Reading a nanobody interface, mutation by mutation

We began with a 120-residue nanobody whose three binding loops lay across the strands and neighbouring loops of its target, a DUF930 domain-containing protein from Stappiaceae.

The target: MRSNVDGVGHSRLQFCALEAMEQVGTYTQELRPDRLVPYALKTTVQNGLELYAPAGAVRSQGNWYELAYRCLLNEAGDRVMDFQFVLGPPVPENLWDDHGLAAVH

The starting nanobody: QVQLQESGGGLVQPGGSLRLSCTASESINSLRYMGWYRQISGKERELVARIIPLIGYTDYSDSVKGRFTITRDNTKNTVYLQMNSLKRGDTAVYYCNAVKVVNFKATDIWGQGTQVTVSS

The two are predicted to dock like this:
């Protein structure tokens, strides 16, 4: 059962996604992020302690917006040390189903 | 308004190299994308290469992978396209493009275009 102790990649995605939603919500009063899919339009990339989401999506009030971010983690992978993002335009609704982007919970 | 200043281009023989540059009038760190499209005569404009300036992530069309390299210099608000191993099929007008998102709307900004001709 050694695969269960290797949750570092999974946990890193979770910590970075939570940071992403917090950063977006702090950046603008117009969004209230409640869901993030890091790999919505492109696969995430990990390089050492850095996690890149070049084409993620963040949900706010029933709409999805493109989000690109870089997330730097500590060595343990449980704390975000640095974070940068760029908000994009709305994801076209016709792409939501194919990319697992639900309008509601 | 974001303005783009292009330079580079010209006439080169097959197998040769050229470097294009494009400088934005404001910080490129706020741009969603910056890069180049090209228009080959008789065809529609197509992506060549782009970068997300803040995070350094790059995309290339299949036709240029391994031959072209896009880089950025955030302190000069400039991106560069190094074009190596040029082929006659690379002859086109190359347009610098930037994508800025304001109030959740994407706006494309285009340069005036730079001719690249690959001919013997």
């Amino acid at each position: 059962m050694r695969s269960n102790v290797d949750g570092v990649g999974h946990s890193r995605l979770q910590f970075c996604a939570l940071e992403a939603m917090e950063q977006v919500g702090t950046y603008t009063q117009e969004l209230r992020p409640d869901r993030l899919v890091p790999y919505a339009l492109k696969t995430t990339v990990q390089n050492g302690l850095e996690l890149y989401a070049p084409a993620g999506a963040v949900r706010s009030q029933g709409n999805w917006y493109e989000l690109a971010y870089r997330c730097l983690l500590n060595e343990a992978g449980d704390r975000v040390m640095d974070f940068q993002f760029v908000l994009g335009p709305p994801v076209p609704e016709n792409l939501w189903d194919d990319h697992g982007l639900a309008a509601v919970h | 308004q974001v303005q783009l200043q292009e330079s580079g281009g010209g006439l080169v023989q097959p197998g040769g190299s050229l470097r294009l540059s494009c400088t934005a009038s404001e910080s490129i760190n706020s741009l969603r994308y910056m890069g180049w499209y090209r228009q080959i005569s008789g065809k529609e404009r197509e992506l060549v290469a782009r970068i997300i300036p803040l995070i350094g992530y790059t995309d290339y069309s299949d036709s240029v992978k391994g031959r072209f390299t896009i880089t950025r210099d955030n302190t000069k608000n400039t991106v560069y396209l190094q074009m190596n191993s040029l082929k006659r099929g690379d002859t086109a007008v190359y347009y610098c493009n930037a994508v800025k998102v304001v109030n959740f709307k994407a706006t494309d900004i285009w340069g005036q275009g730079t001719q690249v001709t690959v001919s013997s």

Residues are numbered sequentially along each chain, without an antibody scheme. The structures and the direction of every change in binding came from computation, and no measurement confirmed them.

From CDR1, the binder's Arg32 formed a salt bridge with the target's Glu66, hydrogen-bonded to its Pro54 backbone and leaned on its Val86. From CDR2, Ile52 and Tyr57 met target Pro54, Leu54 lay along target Gln84 to Val86, and Ile55 rested on target Arg70. Binder Asp59 paired with target Lys42, with the binder's positive Arg50 close by. From CDR3, Val101 and Ala106 covered target Gly88 and Pro89 respectively, while Phe104 sat against target Glu30, Leu31 and Tyr65. A script chose the mutations, and each mutant was built from and compared with the incumbent, the best design so far.

1. The first mutation, L54D, was predicted to diminish binding. The binder's Leu54 had lain along the target strand carrying Gln84, Phe85 and Val86, and the aspartate mutant could not be placed reliably. A short, negative side chain is costly to pull out of water and probably suited this partly nonpolar patch poorly.

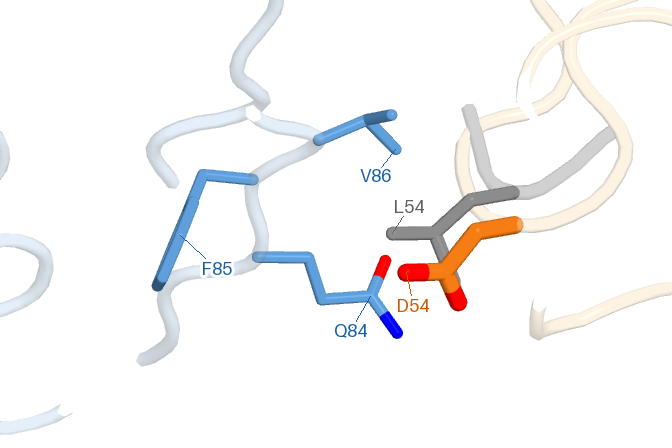
L54D beside target Gln84, Phe85 and Val86, with the old side chain gray, the new one orange and the target's residues blue. These views use one predicted model apiece and draw its polar contacts as dashes; a bond that most other predictions lack is treated as absent in the text.

2. Y57N, D59Q and A106K together scored far below the incumbent. They replaced the ring against target Pro54, the charge paired with target Lys42 and the small side chain on target Pro89. No dependable arrangement of the complex emerged, so any or all of these changes could have been responsible.

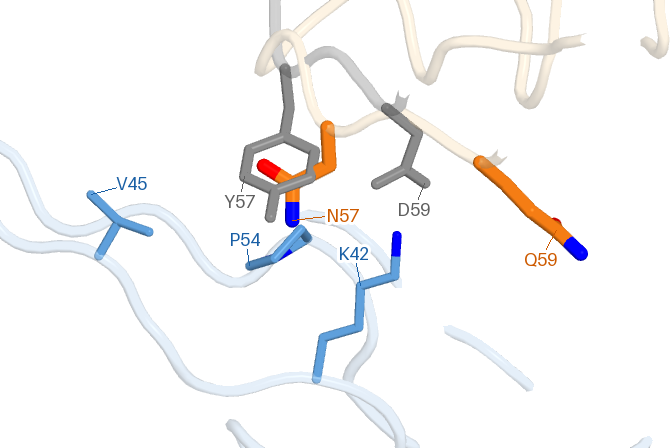
Y57N and D59Q with target Lys42, Val45 and Pro54.

3. With S30G, in CDR1, computed binding went up, and this mutant became the incumbent. Serine and glycine alike only grazed the target's Val86, so the contacts did not explain the gain. Glycine allows backbone angles that other residues resist, which may have helped the loop settle.

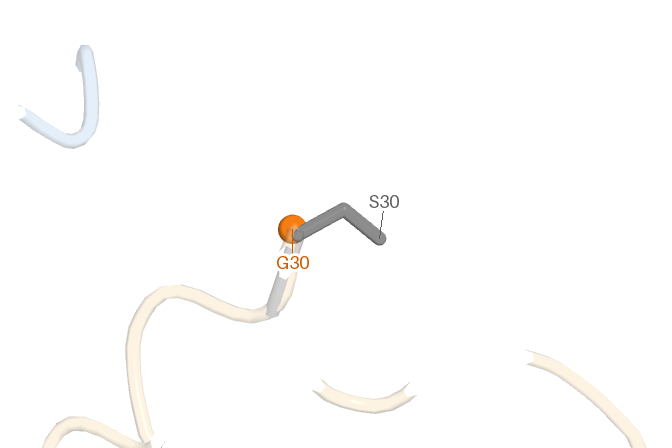
S30G, with no target residue near enough to draw.

4. Next came G30Y, R50N and I52F, which came out far behind in the prediction. The binder's Gly30 and Arg50 had only brushed target Val86 and Lys42, whereas its Ile52 had rested against target Pro54. The mutant's placement was uncertain. The new aromatic rings may have crowded the interface, but their effects could not be separated from the loss of arginine.

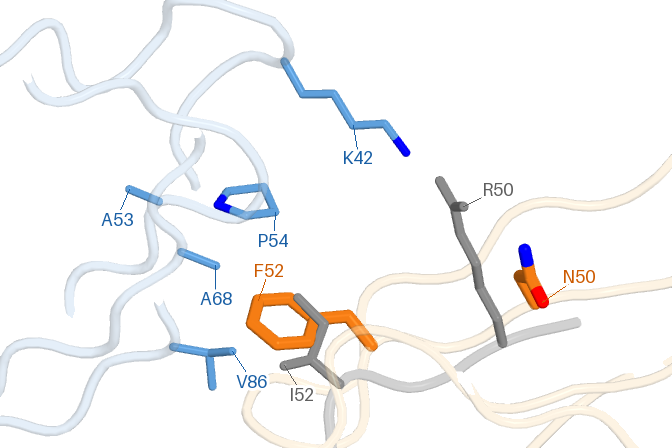
I52F and R50N among target Lys42, Ala53, Pro54, Ala68 and Val86.

5. R32Y made the modelled interaction stronger and was carried forward. The binder gave up its salt bridge to target Glu66 and its hydrogen bond to the target's Pro54 backbone. In exchange, tyrosine hydrogen-bonded to that same glutamate and extended the contact with target Val86 along the strand to Leu87 and Gly88. The binder's Phe104 also gained contact with target Leu87. A flat ring with a polar tip apparently served both the strand surface and the neighbouring acid.

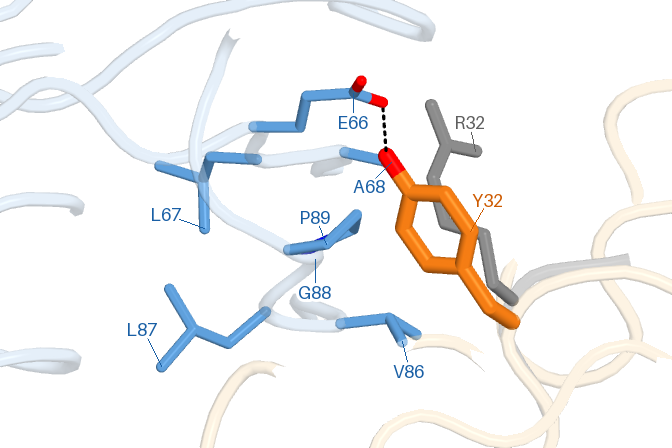
R32Y with target Glu66 to Ala68 and Val86 to Pro89.

6. At the same position, Y32K sent computed binding sharply down. Lysine restored a salt bridge to target Glu66 and still reached target Val86 and Gly88, but lost Leu87 between them. Pairing the charges was evidently not enough, and a thin, flexible chain seemed a poor substitute for the ring's broad face.

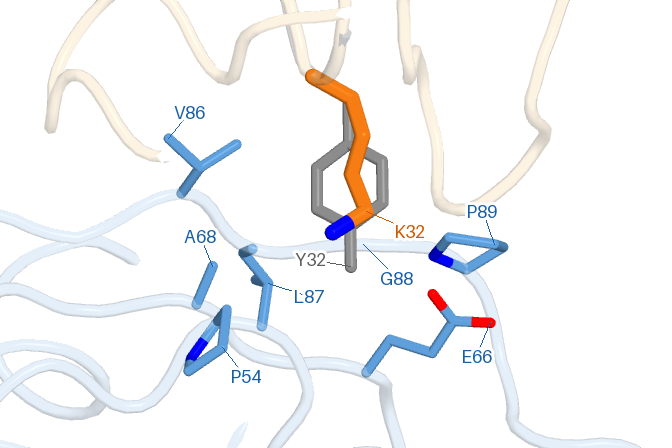
Y32K with target residues including Pro54, Glu66 and Val86 to Pro89.

7. V99E, in CDR3, was predicted to diminish binding greatly. Neither valine nor glutamate kept a steady contact with the target, yet the nanobody shifted in its site. The effect was presumably indirect, perhaps through the shape of the loop or the added negative charge.

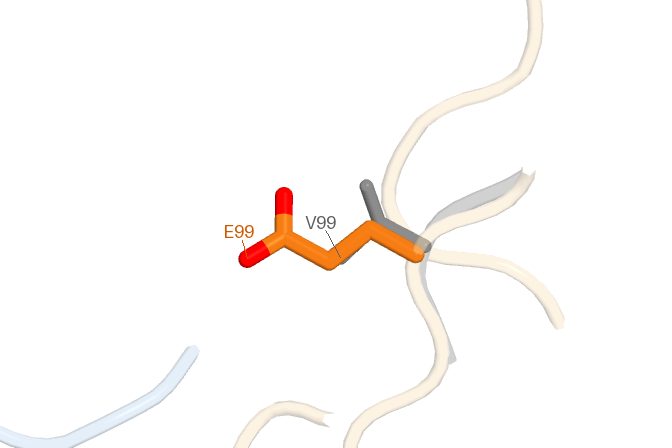
V99E, with no target residue within drawing distance.

8. The L31Y mutant scored about level with the incumbent and was not kept. Either side chain at this CDR1 position merely skimmed target Val86, which may be why the larger one mattered so little. The binder's neighbouring Tyr32 picked up a contact with target Pro89, without an evident benefit.

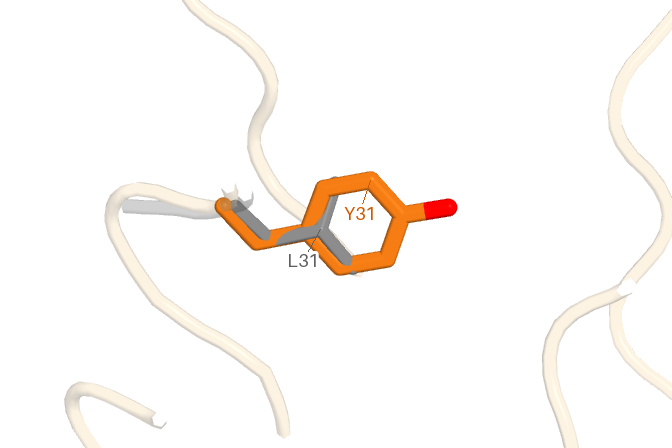
L31Y, with no target residue close enough to appear.

9. When V101W was tried, the modelled interaction became much weaker. The binder's Val101 had fitted against target Gly88 and Pro89, where a strand gives way to a loop, and the tryptophan mutant found no well-defined position. Glycine lets a partner approach the backbone closely, so a compact valine plausibly fitted where a large double ring could not.

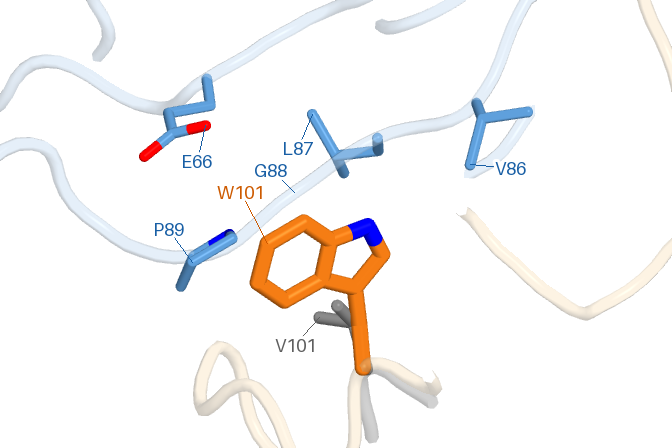
V101W with target Glu66 and Val86 to Pro89.

10. D59N fell far behind in the prediction. Asparagine has nearly the shape of aspartate but no charge, and the salt bridge to target Lys42 dwindled to a glancing touch. A new contact between binder Tyr32 and target Pro89 did not compensate. Such a conservative swap pointed to the negative charge itself as what mattered.

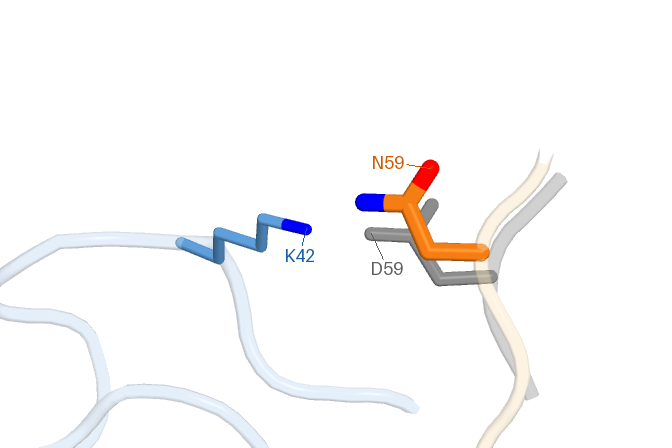
D59N beside target Lys42.

11. Combining L54K, V99E and A106S left computed binding about unchanged, and the incumbent stayed. The binder's Lys54 kept contact with target Gln84 but let go of target Val86. The target's Pro89 lay against binder Ser106 as it had against alanine, gained binder Tyr32 and was lightly touched by binder Glu99. Since V99E alone had been so costly, one or both of its companions seemed to offset it.

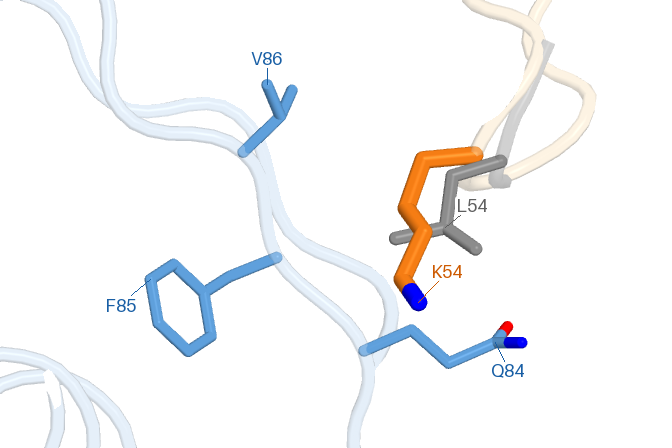
L54K with target Gln84, Phe85 and Val86.

12. Back in CDR1, Y32I scored far below the incumbent. The tyrosine had bonded to target Glu66 and covered target Val86 to Gly88, and with isoleucine the complex could not be modelled with confidence. Isoleucine is nonpolar but has neither a flat face nor a hydroxyl, which suggested that hydrophobicity alone was no more sufficient here than charge.

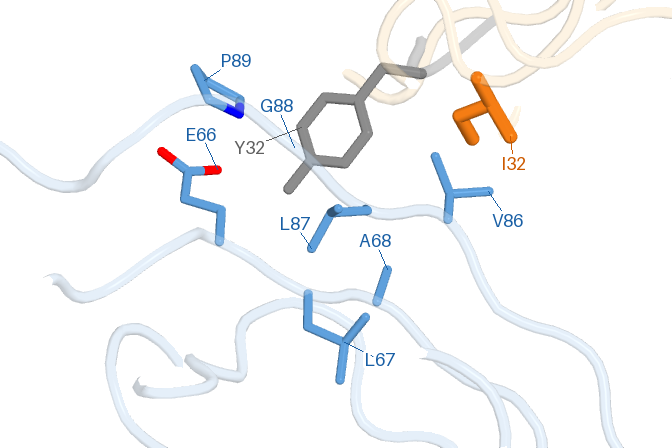
Y32I with target Glu66 to Ala68 and Val86 to Pro89.

13. Computed binding dropped steeply with Y57R. The binder's ring had rested on target Pro54, and no trustworthy placement was found for the mutant. Aromatic rings pair well with proline, and arginine may have both spoiled that pairing and brought an unwelcome positive charge near target Lys42.

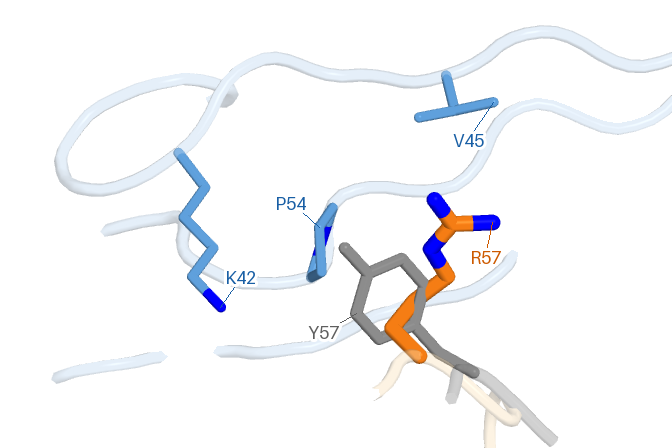
Y57R with target Lys42, Val45 and Pro54.

14. V101H greatly weakened the modelled interaction. As with tryptophan, replacing the valine against target Gly88 and Pro89 left the nanobody's position unresolved. Histidine is smaller and more polar than tryptophan, so their shared result suggested a spot suited to a compact aliphatic side chain.

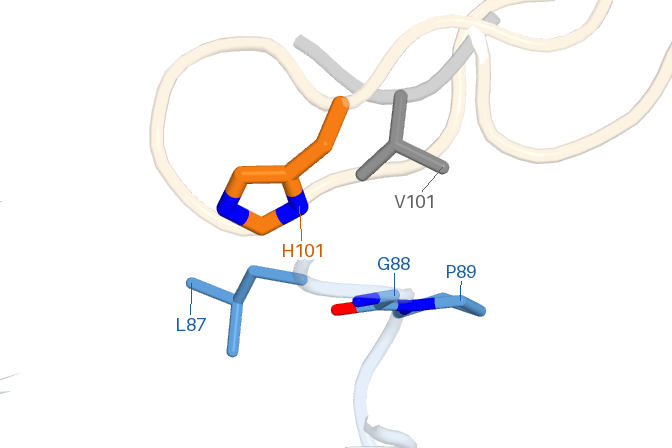
V101H with target Leu87, Gly88 and Pro89.

15. L54K, Y57F and A106S were together predicted to boost binding, and all three entered the incumbent. Where tyrosine had met only target Pro54, the binder's Phe57 also reached target Val45 and Tyr52. Binder Lys54 held target Gln84 while losing target Val86, and binder Ser106 stayed on target Pro89. Shedding the hydroxyl may have let the ring settle into a wider nonpolar patch. Mutant 11 had hinted that the other mutations could help too, so the credit belonged to the set.

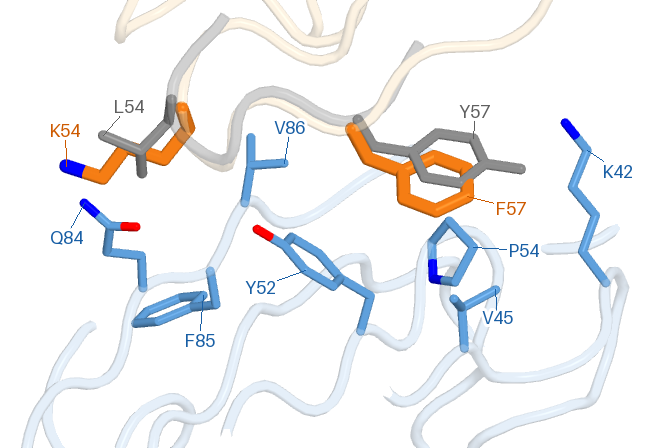
Y57F and L54K with target Lys42, Val45, Tyr52, Pro54 and Gln84 to Val86.

16. The mutant carrying G30S, V99E and V102I came out far behind the new incumbent in the prediction. None of these binder positions had held a lasting contact with the target, and afterwards only Glu99 made a faint one, with target Pro89. The contacts did not account for the loss, although it agreed with the earlier preferences for glycine at 30 and valine at 99.

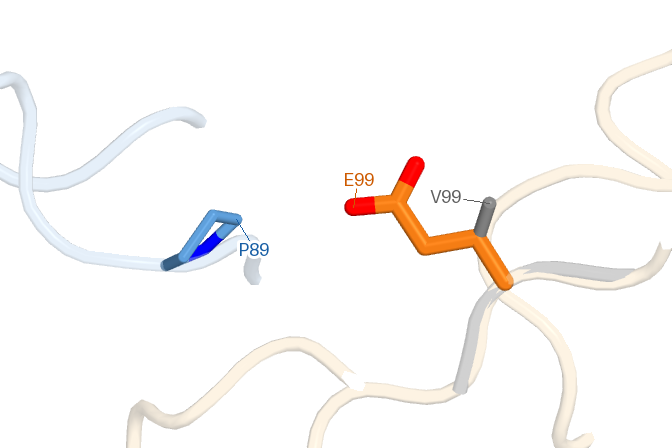
V99E near target Pro89.

17. V99E, now tried alone on this incumbent, scored below it. Again neither side chain engaged the target steadily, leaving the cause unclear. The penalty was milder than in mutant 7, suggesting that the surrounding sequence mattered. It was also milder than in mutant 16, so G30S, V102I or both had probably added to that loss.

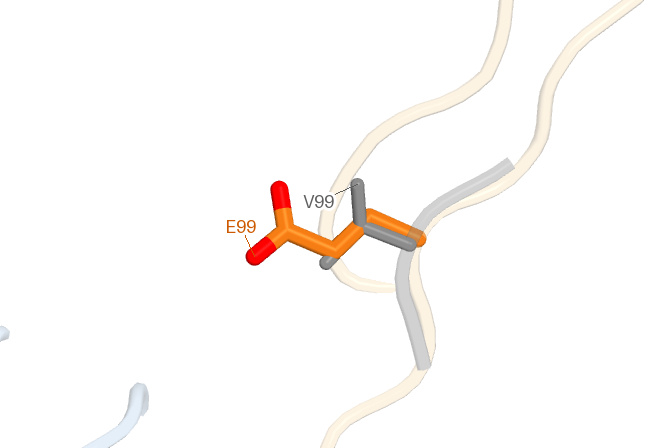
V99E, with no target residue lying close enough to show.

18. With Y32L, K54Y and V101A, the modelled interaction got far weaker. The binder lost the tyrosine bonded to target Glu66, exchanged the lysine on target Gln84 for a ring, and shortened the side chain against target Gly88 and Pro89. Its placement became unreliable. Earlier mutants made the loss of Tyr32 a likely contributor, but the separate effects were unknown.

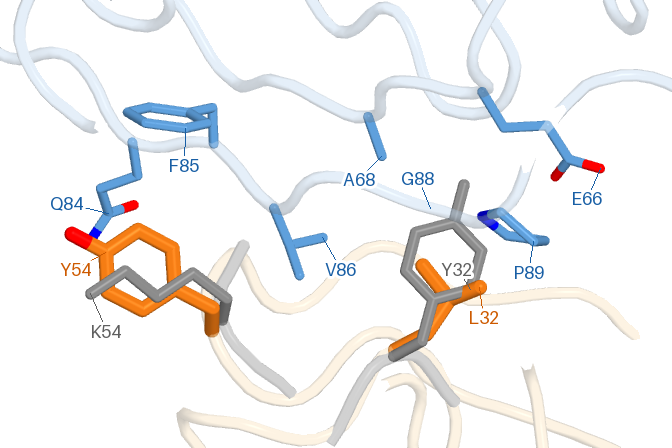
Y32L and K54Y, laid onto the earlier design's pose, with target residues including Glu66, Gln84, Val86 and Gly88.

19. I55V, in CDR2, lowered computed binding and was not adopted. Isoleucine had spanned two target strands, touching Ala68, Tyr69 and Arg70 on one and Gln84 on the other. Valine, shorter by one carbon, lost target Ala68 and gained target Phe85 while keeping the rest. The longer side chain probably filled the space more completely.

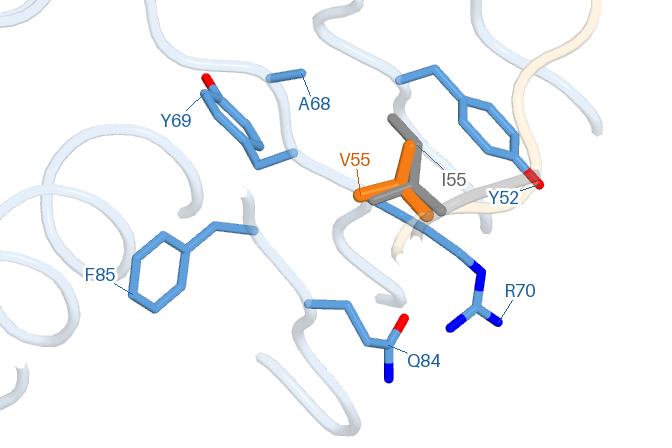
I55V with target Tyr52, Ala68 to Arg70, Gln84 and Phe85.

The best design overall was therefore mutant 15, which carried S30G, R32Y, L54K, Y57F and A106S. It scored far above the starting nanobody, and its interface was predicted with confidence.

The final nanobody: QVQLQESGGGLVQPGGSLRLSCTASESINGLYYMGWYRQISGKERELVARIIPKIGFTDYSDSVKGRFTITRDNTKNTVYLQMNSLKRGDTAVYYCNAVKVVNFKSTDIWGQGTQVTVSS

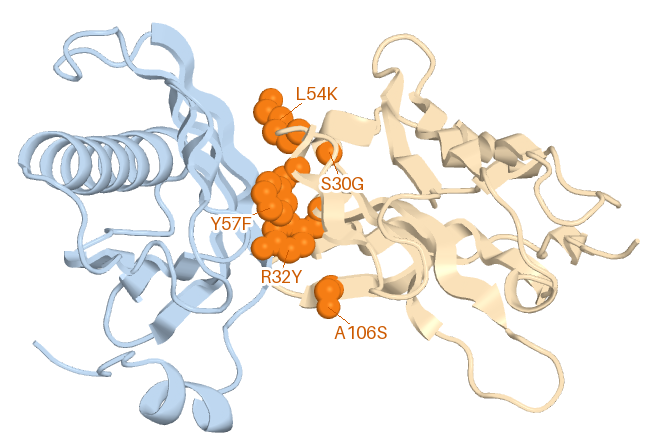
The whole final complex, with the target pale blue, the binder pale orange and the side chains that differ from the start as orange spheres.

So what did this target want from a binder? The predictions favored close-fitting, largely nonpolar side chains across its strands, supported by well-placed polar bonds. At binder position 32 they favored tyrosine, which covered target Val86 to Gly88 while hydrogen-bonding to target Glu66. They also favored a negative charge at 59 facing target Lys42, a compact valine at 101 against target Gly88 and Pro89, and isoleucine over valine at 55. Position 57 appeared to suit an aromatic ring, with phenylalanine reaching target Val45, Tyr52 and Pro54.

Elsewhere on the binder, glycine was preferred at 30 despite making little or no contact. Lys54 and Ser106, like Phe57, were supported only in combination. Ile52 and Phe104 belonged to the modelled interface, but the first was never changed alone and the second was never changed at all.

The predictions argued against trading the binder's Tyr32 for a positive or aliphatic side chain, putting a bulky ring at 101, neutralizing Asp59, or placing arginine at 57 or aspartate at 54. They also disfavored glutamate at 99, a reminder that a residue with no steady contact can still change computed binding.